User: The target is an Rrf2 family transcriptional regulator from the Parcubacteria group, possibly just one domain of it. The site is a mostly helical surface with adjoining loops, and the binder is an antibody Fv.

Target: MSYLTKETDYAIQFTLALKESDKDWPLSLKEFAKASGISFLFLQRIAKKLKEAGLIKSRLGADGGYWLARKPEKITLADIIEATEGSFAVVSCAKNKSCPNFSFCGQKDNFFELNREIKKFFGKKNLGQL

Starting heavy chain (HC) and light chain (LC): VH: QVQLQQSGPRLVRPSQTLSLTCAISGDSVSSRFIYWSWIRQSPSRGLEWLGRTIQLLRQYNDYAVSVKSRITVNPDTSRNQFTLQLNSVTPEDTALYYCARSKFGSTAFLIWGQGTLVTVSS VL: QSALTQPASVSGSPGQSITISCTGTSSDVRRLRYVSWYQQHPDKAPKVLLYEKNKRPSGVSSRFSGSKSGNTASLTISGLQAEDQADYHCSSRGSLTPVVFGGGTKLTVL

The predicted pose of the binder on its target:
């Protein structure tokens, strides 16, 4: 998806794989790595961000793995995007970066409004719907 | 309701390729998070998982070590089926062959095909 | 040789309870994980009885129950009936192999 990073796309796919997991049946990160083609190290970074955002839980050890912290219906695409991107922004200026050479700096309100509408759209989609 | 219907020859000569087809109804072979597997059964070895295919971010195949050098499992989205090819067969490949469906992350096969008895002999 | 060991046969009379064991005997199944049990009547495909955390599919009698202790899983059939006469297979996830099956147990109802 041209508006999202590879990391965010993979995070969405990983959380979809977790829909059938729970504390007693955690999903192996190695199994997902094999089925997805994503490196194990990259998935570890994704899992860390999702866990810090409270979207997934984990257990260590040989029988460990990951599961959703909430029901799929309670986890939105916006939640996942914010967990991986740090802030939900269409352009870097909306991510709190200064952009002194933009000819539309007086148009910052328009970019903030666009960002709000896109976040609202992704906030309407949850894992249970997918 | 998902159903699996198998087809293919029942007699194959040694050194030839065994080919079987599993047609799917009520689901898609390209459904994400679903494994499509082949399992065989013989008196000497019982039930034996042979291999599986899954469509996730990519198509991924996983094969048992005992047959890895000779086996291919191919999904066919246009016909909504998946196939088994087992090369260079010997009489030890004589078995009742099943296709089966399981969810990603699970080892349970809740849906099985009807079975195809394949005899490998001269 | 099967990495999961089951007794070759067991028998019981109608109304009795019987138990079929499934023990991991190789390094691949030193720890049983995600145990499933299948019933197979002659000339029929295996049918799952119990899977995951002893979930029972719709239509499977509550007379079938499972347990696990250490490296051994057990299927118990209570109130044995004539139609329970069949082959029974266990399966487990292995550390290297996605699915490992036991050698099977023939149950005879006397």
């Amino acid at each position: 998806m041209s508006y999202l990073t590879k990391e965010t796309d993979y995070a969405i796919q990983f959380t979809l794989a977790l829909k059938e997991s729970d504390k007693d049946w955690p999903l192996s990160l190695k199994e997902f790595a094999k089925a997805s083609g994503i490196s194990f190290l990259f998935l570890q970074r994704i899992a860390k961000k999702l866990k810090e955002a409270g979207l997934i839980k984990s257990r260590l050890g040989a029988d460990g793995g990951y599961w959703l912290a909430r029901k799929p219906e309670k986890i939105t695409l916006a939640d996942i995007i914010e967990a991986t991107e740090g802030s939900f922004a269409v352009v870097s200026c909306a991510k709190n970066k200064s952009c002194p050479n933009f000819s539309f700096c007086g148009q910052k309100d328009n970019f903030f409004e666009l960002n709000r509408e896109i976040k609202k759209f992704f906030g309407k989609k949850n894992l249970g719907q997918l | 309701q998902v159903q699996l219907q198998q087809s293919g020859p029942r007699l194959v000569r040694p050194s030839q390729t065994l080919s079987l087809t599993c047609a799917i109804s009520g689901d898609s072979v390209s459904s994400r998070f679903i494994y499509w597997s082949w399992i065989r059964q013989s008196p000497s070895r019982g039930l034996e998982w042979l291999g599986r295919t899954i469509q996730l971010l990519r198509q991924y195949n996983d094969y048992a070590v005992s047959v890895k050098s000779r086996i291919t499992v191919n999904p066919d989205t246009s016909r909504n089926q998946f196939t088994l090819q087992l090369n260079s067969v010997t009489p030890e490949d004589t078995a009742l062959y099943y296709c089966a469906r399981s969810k990603f992350g699970s080892t349970a096969f809740l849906i099985w095909g009807q079975g195809t008895l394949v005899t490998v002999s001269s | 040789q099967s990495a999961l060991t089951q007794p070759a046969s067991v028998s019981g009379s109608p109304g009795q309870s019987i138990t079929i064991s499934c023990t991991g005997t190789s390094s691949d199944v030193r720890r049983l994980r995600y145990v499933s049990w299948y019933q197979q009547h002659p000339d029929k495909a295996p049918k799952v009885l119990l899977y995951e955390k002893n979930k029972r599919p719709s239509g499977v009698s509550s007379r079938f129950s499972g347990s696990k202790s250490g490296n051994t899983a057990s299927l118990t059939i209570s109130g044995l009936q004539a139609e329970d006469q069949a082959d029974y297979h266990c399966s487990s996830r292995g550390s290297l192999t996605p699915v490992v099956f036991g050698g099977g147990t023939k149950l005879t109802v006397l």

How should I read the trials?

Advisor: The structures and binding outcomes are all computed estimates, and none has been measured. Each trial is made from the best design so far, the reference, and compared with it. Numbering is sequential along each chain, with no antibody scheme.

User: The first trial is HC Arg58Leu + HC Phe104Leu. Arg58, in CDR-H2, hydrogen-bonds to the backbone of target Lys34 and touches Ser36 and Gly37. Phe104, in CDR-H3, lies against target Ala17, Leu27, Glu31, Phe32 and Ala35. Gain, loss, or wash?

Advisor: A large predicted loss, with no reliable bound pose. Leucine cannot make arginine's hydrogen bond and is smaller than phenylalanine, so either swap could be responsible.

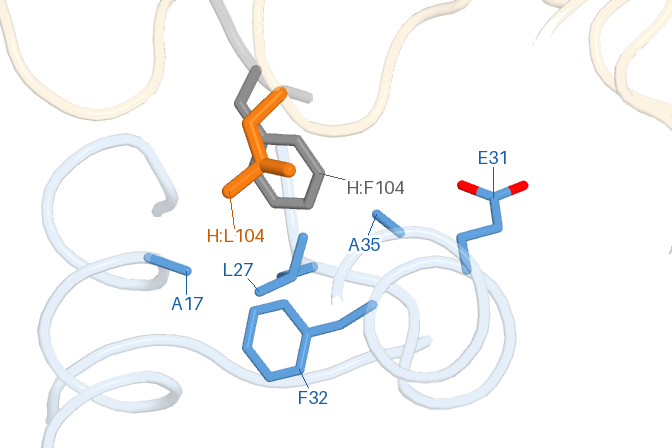
HC Phe104Leu, with the old side chain gray, the new one orange, and target Ala17, Leu27, Glu31, Phe32 and Ala35 blue. Dashes in these pictures mark polar contacts in a single prediction; the text follows the consensus of the predictions, so the two can differ.

User: HC Leu57, in CDR-H2, contacts target Tyr10, Gln13, Ser36 and Ile38. Is the Leu57Ile variant going to bind worse?

Advisor: Yes, far worse in the prediction, and its placement is uncertain. Isoleucine is just as large but branches nearer the backbone, which suggests that shape matters here.

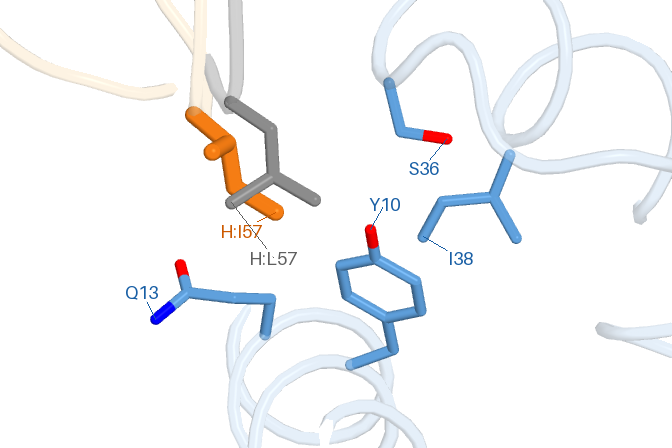
HC Leu57Ile overlaid on the reference pose, with target Tyr10, Gln13, Ser36 and Ile38.

User: HC Lys103, in CDR-H3, grazes target Glu20, while LC Arg31, in CDR-L1, forms a salt bridge with target Asp63. Which direction does binding move with HC Lys103Tyr + LC Arg31Asn?

Advisor: Predicted binding stays about flat, so the reference stands. Neither new residue keeps a steady hold on the target, suggesting that this salt bridge is dispensable.

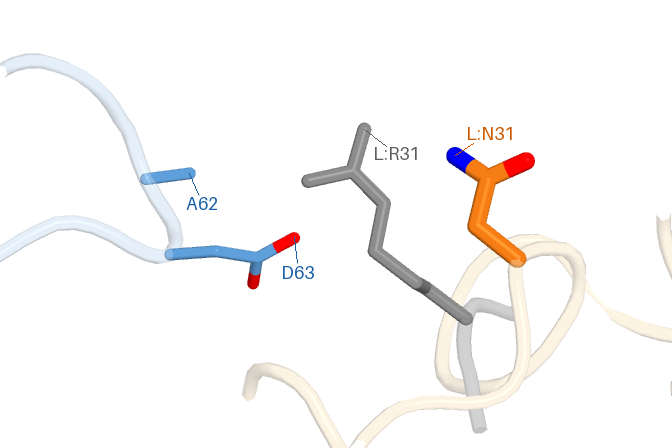
LC Arg31Asn, with target Ala62 and Asp63.

User: Next is HC Phe104Leu + LC Arg31Tyr, replacing the ring that meets the patch around target Phe32 and the arginine paired with target Asp63. Quick sanity check: gain, loss, or wash?

Advisor: A large predicted gain, and both swaps enter the reference. HC Leu104 touches target Leu27, Glu31 and Phe32, while LC Tyr31 has no lasting contact. Leucine may fit this largely nonpolar patch more comfortably, but neither swap is tested alone. Since leucine is acceptable here, HC Arg58Leu becomes the likelier cause of the first trial's loss.

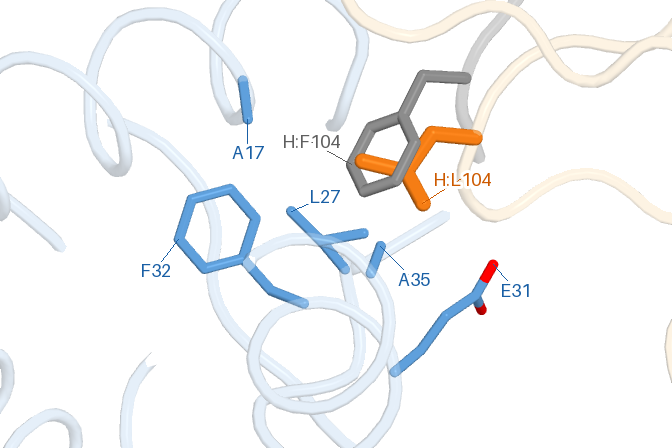
HC Phe104Leu, with target Ala17, Leu27, Glu31, Phe32 and Ala35.

User: With HC Leu104 now against target Leu27, Glu31 and Phe32, will Leu104Trp bind worse?

Advisor: Yes, it is predicted to be far worse, and no dependable pose emerges. Tryptophan's double ring is probably too bulky for the space.

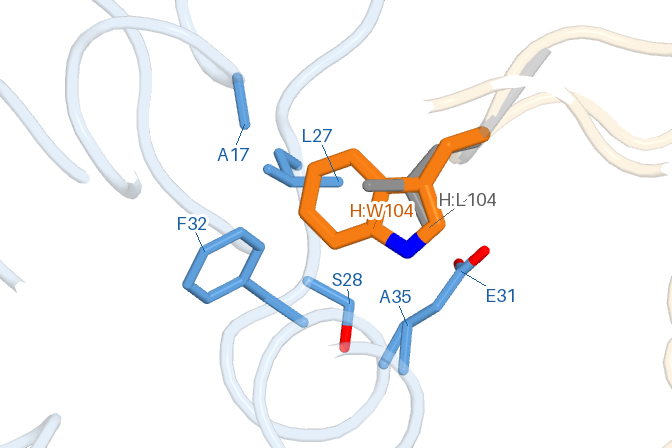
HC Leu104Trp overlaid on the reference pose, with target Ala17, Leu27, Ser28, Glu31, Phe32 and Ala35.

User: Which way does binding move with HC Leu104Tyr, at the same patch?

Advisor: Sharply downward in the prediction, again without a trustworthy pose. Tyrosine brings a rigid ring and a hydroxyl that needs a partner, and both may be hard to accommodate.

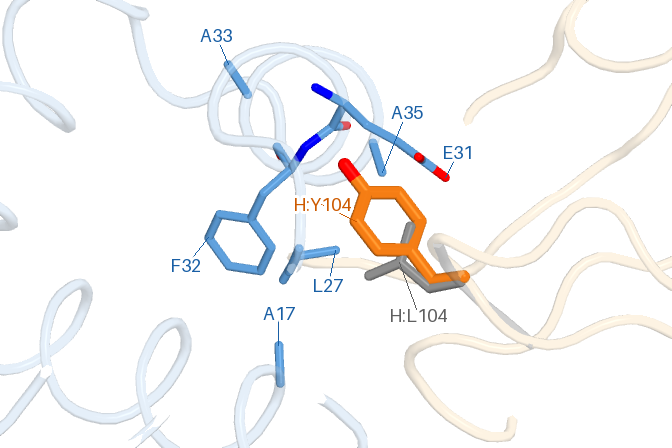
HC Leu104Tyr overlaid on the reference pose, with target Ala17, Leu27, Glu31, Phe32, Ala33 and Ala35.

User: Next door, HC Gly105 hydrogen-bonds through its backbone to target Glu31. Is Gly105Pro a gain, a loss, or a wash?

Advisor: A large computed loss, leaving the binding geometry uncertain. Proline has no backbone NH to donate and restricts the loop's shape, so it probably disrupts that bond.

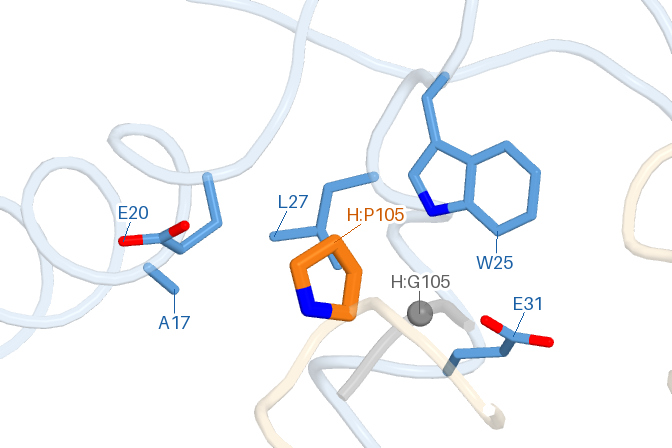
HC Gly105Pro, with target Ala17, Glu20, Trp25, Leu27 and Glu31.

User: Further along CDR-H3, HC Thr107 only brushes target Trp25, and HC Leu110 has no consistent target contact. Is Thr107Ser + Leu110Asp going to bind worse?

Advisor: Yes, much worse as modelled. Neither new residue engages the target, but the pose shifts. HC Arg58 leaves target Gly37, and LC Lys53 loses its packing and salt bridge with target Asp24. A charge replacing nonpolar leucine may disturb the base of the loop, though the serine could also contribute.

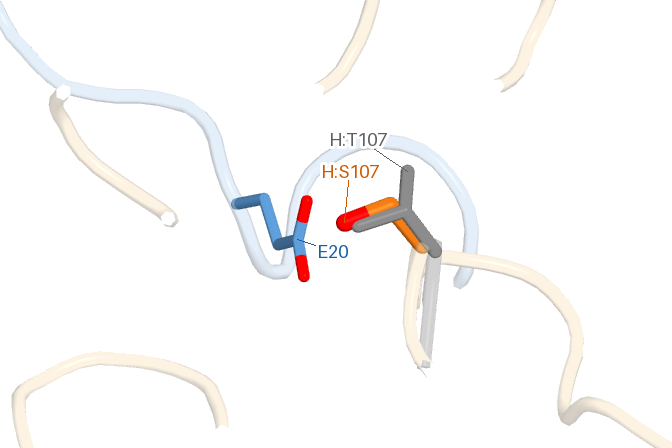
HC Thr107Ser, with the reference binder overlaid on the new pose and target Glu20 drawn.

User: HC Tyr60, in CDR-H2, rests against target Lys34 and Ala35, and HC Leu104 meets target Leu27, Glu31 and Phe32. Where does binding go with Tyr60Leu + Leu104Lys?

Advisor: Steeply downward, by prediction, with no credible pose to inspect. Burying lysine's charge beside target Leu27 and Phe32 may be costly even with Glu31 nearby, but the two swaps cannot be separated.

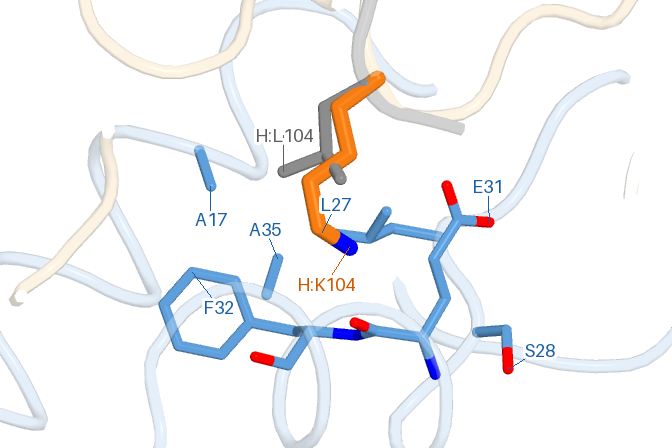
HC Leu104Lys overlaid on the reference pose, with target Ala17, Leu27, Ser28, Glu31, Phe32 and Ala35.

User: In CDR-H1, HC Phe33 covers target Leu16 and Ala17, and HC Tyr35 lightly touches target Glu31 and Ala35. Quick check on Phe33Val + Tyr35Val: gain, loss, or wash?

Advisor: A large predicted loss, and the binder cannot be placed reliably. Valines probably lack the reach of the aromatic rings, though which ring matters more is unresolved.

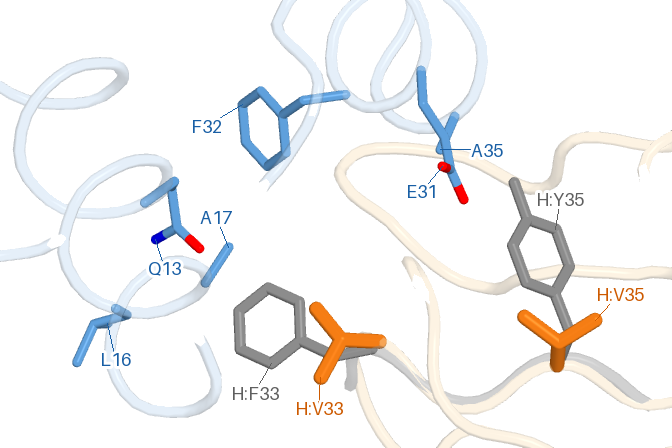
HC Phe33Val + HC Tyr35Val overlaid on the reference pose, with target Gln13, Leu16, Ala17, Glu31, Phe32 and Ala35.

User: LC Lys53, in CDR-L2, lies against target Asp24 and forms a salt bridge with it. Will Lys53Asn bind worse?

Advisor: Yes, it is expected to bind far worse, with no settled pose. Asparagine is shorter and neutral, so the missing charge pair is the likely cause.

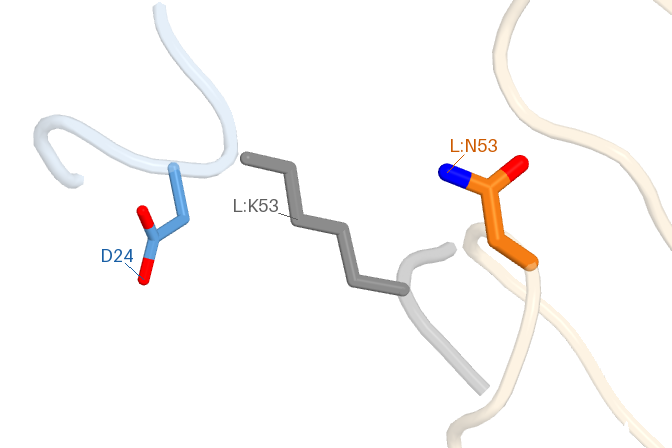
LC Lys53Asn overlaid on the reference pose, with target Asp24.

User: HC Leu57Ile comes up again on the current reference, where the leucine still meets target Tyr10, Gln13, Ser36 and Ile38. Which direction does binding move?

Advisor: Far downward in the prediction. Isoleucine keeps target Tyr10 and Ile38 but loses Gln13 and Ser36. Those contacts may not be the whole explanation, but the same outcome on two backgrounds points to a preference for leucine's shape.

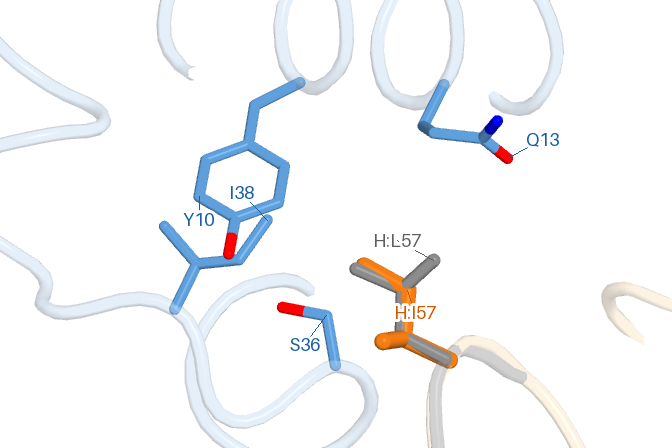
HC Leu57Ile, with target Tyr10, Gln13, Ser36 and Ile38.

User: HC Tyr60Gln replaces the ring lying against target Lys34 and Ala35. Gain, loss, or wash?

Advisor: A predicted gain, and the swap joins the reference. Gln60 contacts target Ala35 and Gly37. HC Ile54 and HC Leu104 now also reach target Ala35, and framework HC Asp62 meets target Lys34, while HC Arg58 loses target Gly37. The slimmer, flexible side chain may let its neighbours settle around the end of this helix.

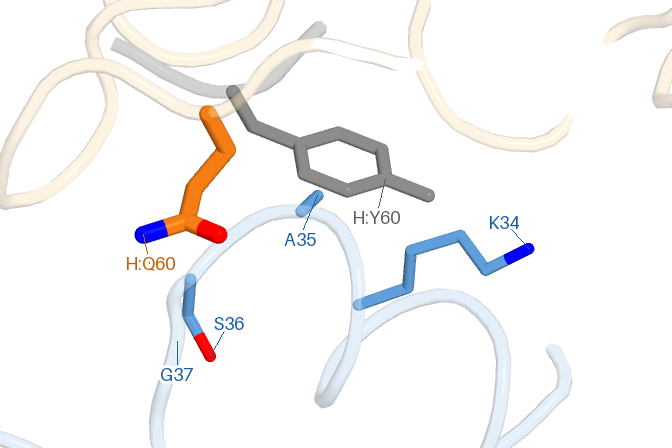
HC Tyr60Gln, with target Lys34, Ala35, Ser36 and Gly37.

User: LC Glu52, in CDR-L2, leans on target Trp25. Is the Glu52Ile variant going to bind worse?

Advisor: Yes, predicted binding is worse. Isoleucine still touches Trp25, and LC Tyr34 gains a hydrogen bond to the backbone of target Pro26, so the contacts do not explain the decline.

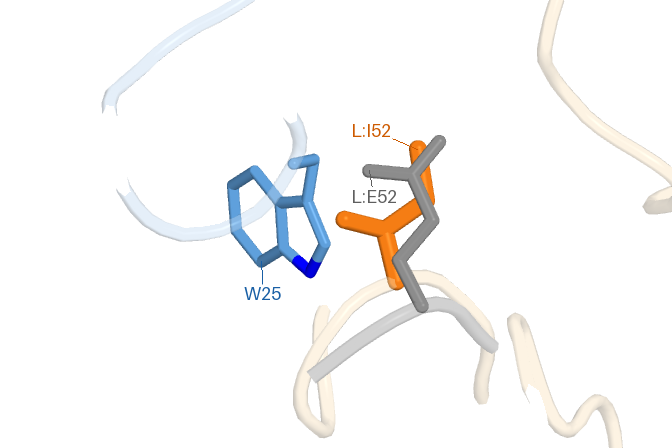
LC Glu52Ile, with target Trp25.

User: HC Arg32, in CDR-H1, hydrogen-bonds to target Gln13, and LC Glu52 still sits against target Trp25. Which way does HC Arg32Tyr + LC Glu52Met take binding?

Advisor: Strongly downward, as computed. Tyr32 only skims Gln13, Met52 stays against Trp25, and LC Tyr34 again bonds to the backbone of target Pro26. Losing arginine's hydrogen bond may hurt, but the previous trial suggests that replacing the glutamate costs something too.

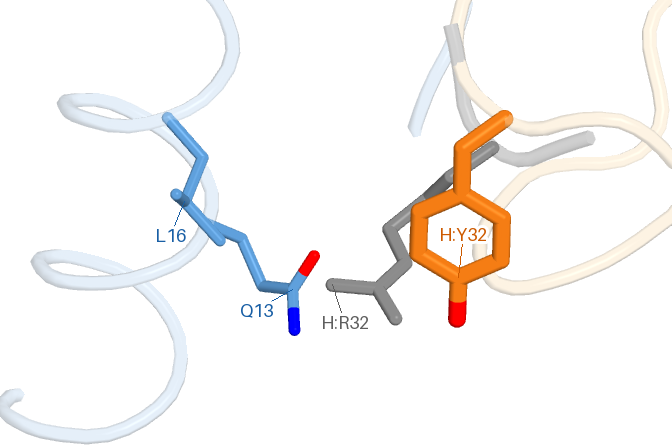
HC Arg32Tyr, with target Gln13 and Leu16.

User: LC Arg93, in CDR-L3, forms a salt bridge with target Glu31. Quick sanity check on Arg93Asn: gain, loss, or wash?

Advisor: A predicted wash, so the reference is unchanged. Asn93 makes no persistent target contact, while LC Arg33 gains a hydrogen bond to the backbone of target Ala62. The bridge may contribute little, or the new bond may offset its loss.

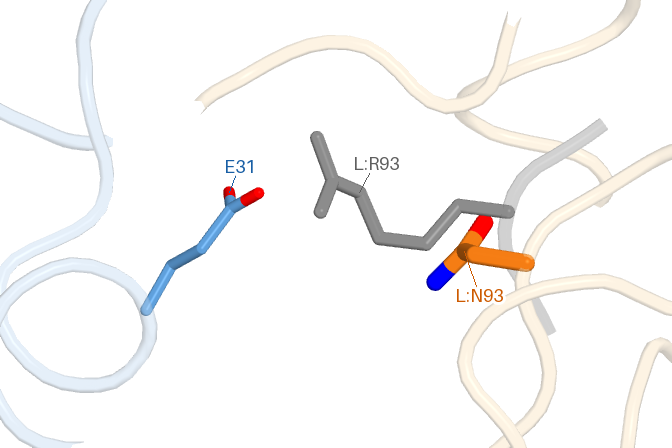
LC Arg93Asn, with target Glu31.

User: Which design ranks best overall?

Advisor: The one carrying HC Tyr60Gln + HC Phe104Leu + LC Arg31Tyr. It is predicted to bind far better than the start, and its interface is modelled with confidence.

Its sequences are: VH: QVQLQQSGPRLVRPSQTLSLTCAISGDSVSSRFIYWSWIRQSPSRGLEWLGRTIQLLRQQNDYAVSVKSRITVNPDTSRNQFTLQLNSVTPEDTALYYCARSKLGSTAFLIWGQGTLVTVSS VL: QSALTQPASVSGSPGQSITISCTGTSSDVRYLRYVSWYQQHPDKAPKVLLYEKNKRPSGVSSRFSGSKSGNTASLTISGLQAEDQADYHCSSRGSLTPVVFGGGTKLTVL

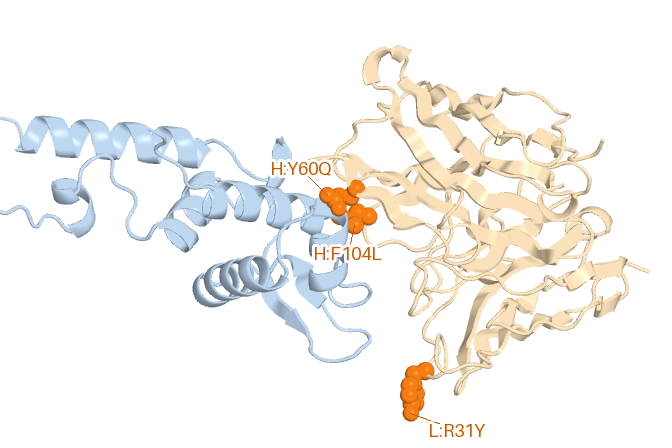
The whole final complex, with the target pale blue, the binder pale orange, and side chains that differ from the start as orange spheres.

User: What does this target want from a binder?

Advisor: The predictions favor closely fitted nonpolar side chains against the helices. That means leucine at HC 104 against target Glu31, Phe32 and Ala35, and leucine rather than isoleucine at HC 57 against target Tyr10 and Ile38. HC Leu56 adds packing but is never varied. The aromatic pair HC Phe33 and Tyr35 is preferred to valines, glutamine to tyrosine at HC 60, and glycine to proline at HC 105, whose backbone bonds to target Trp25 and Glu31.

Among charged residues, they favor LC Lys53 beside target Asp24 and LC Glu52 beside target Trp25. HC Arg32 and HC Arg58, which hydrogen-bond to target Gln13 and the Ser36 backbone in the final model, look worth keeping, though that evidence comes from paired swaps. The salt bridges from LC 31 and LC 93 appear optional.

The predictions argue against tryptophan or tyrosine at HC 104 and, more tentatively, against placing a charge there or at HC 110, where even a residue away from the target may affect the pose.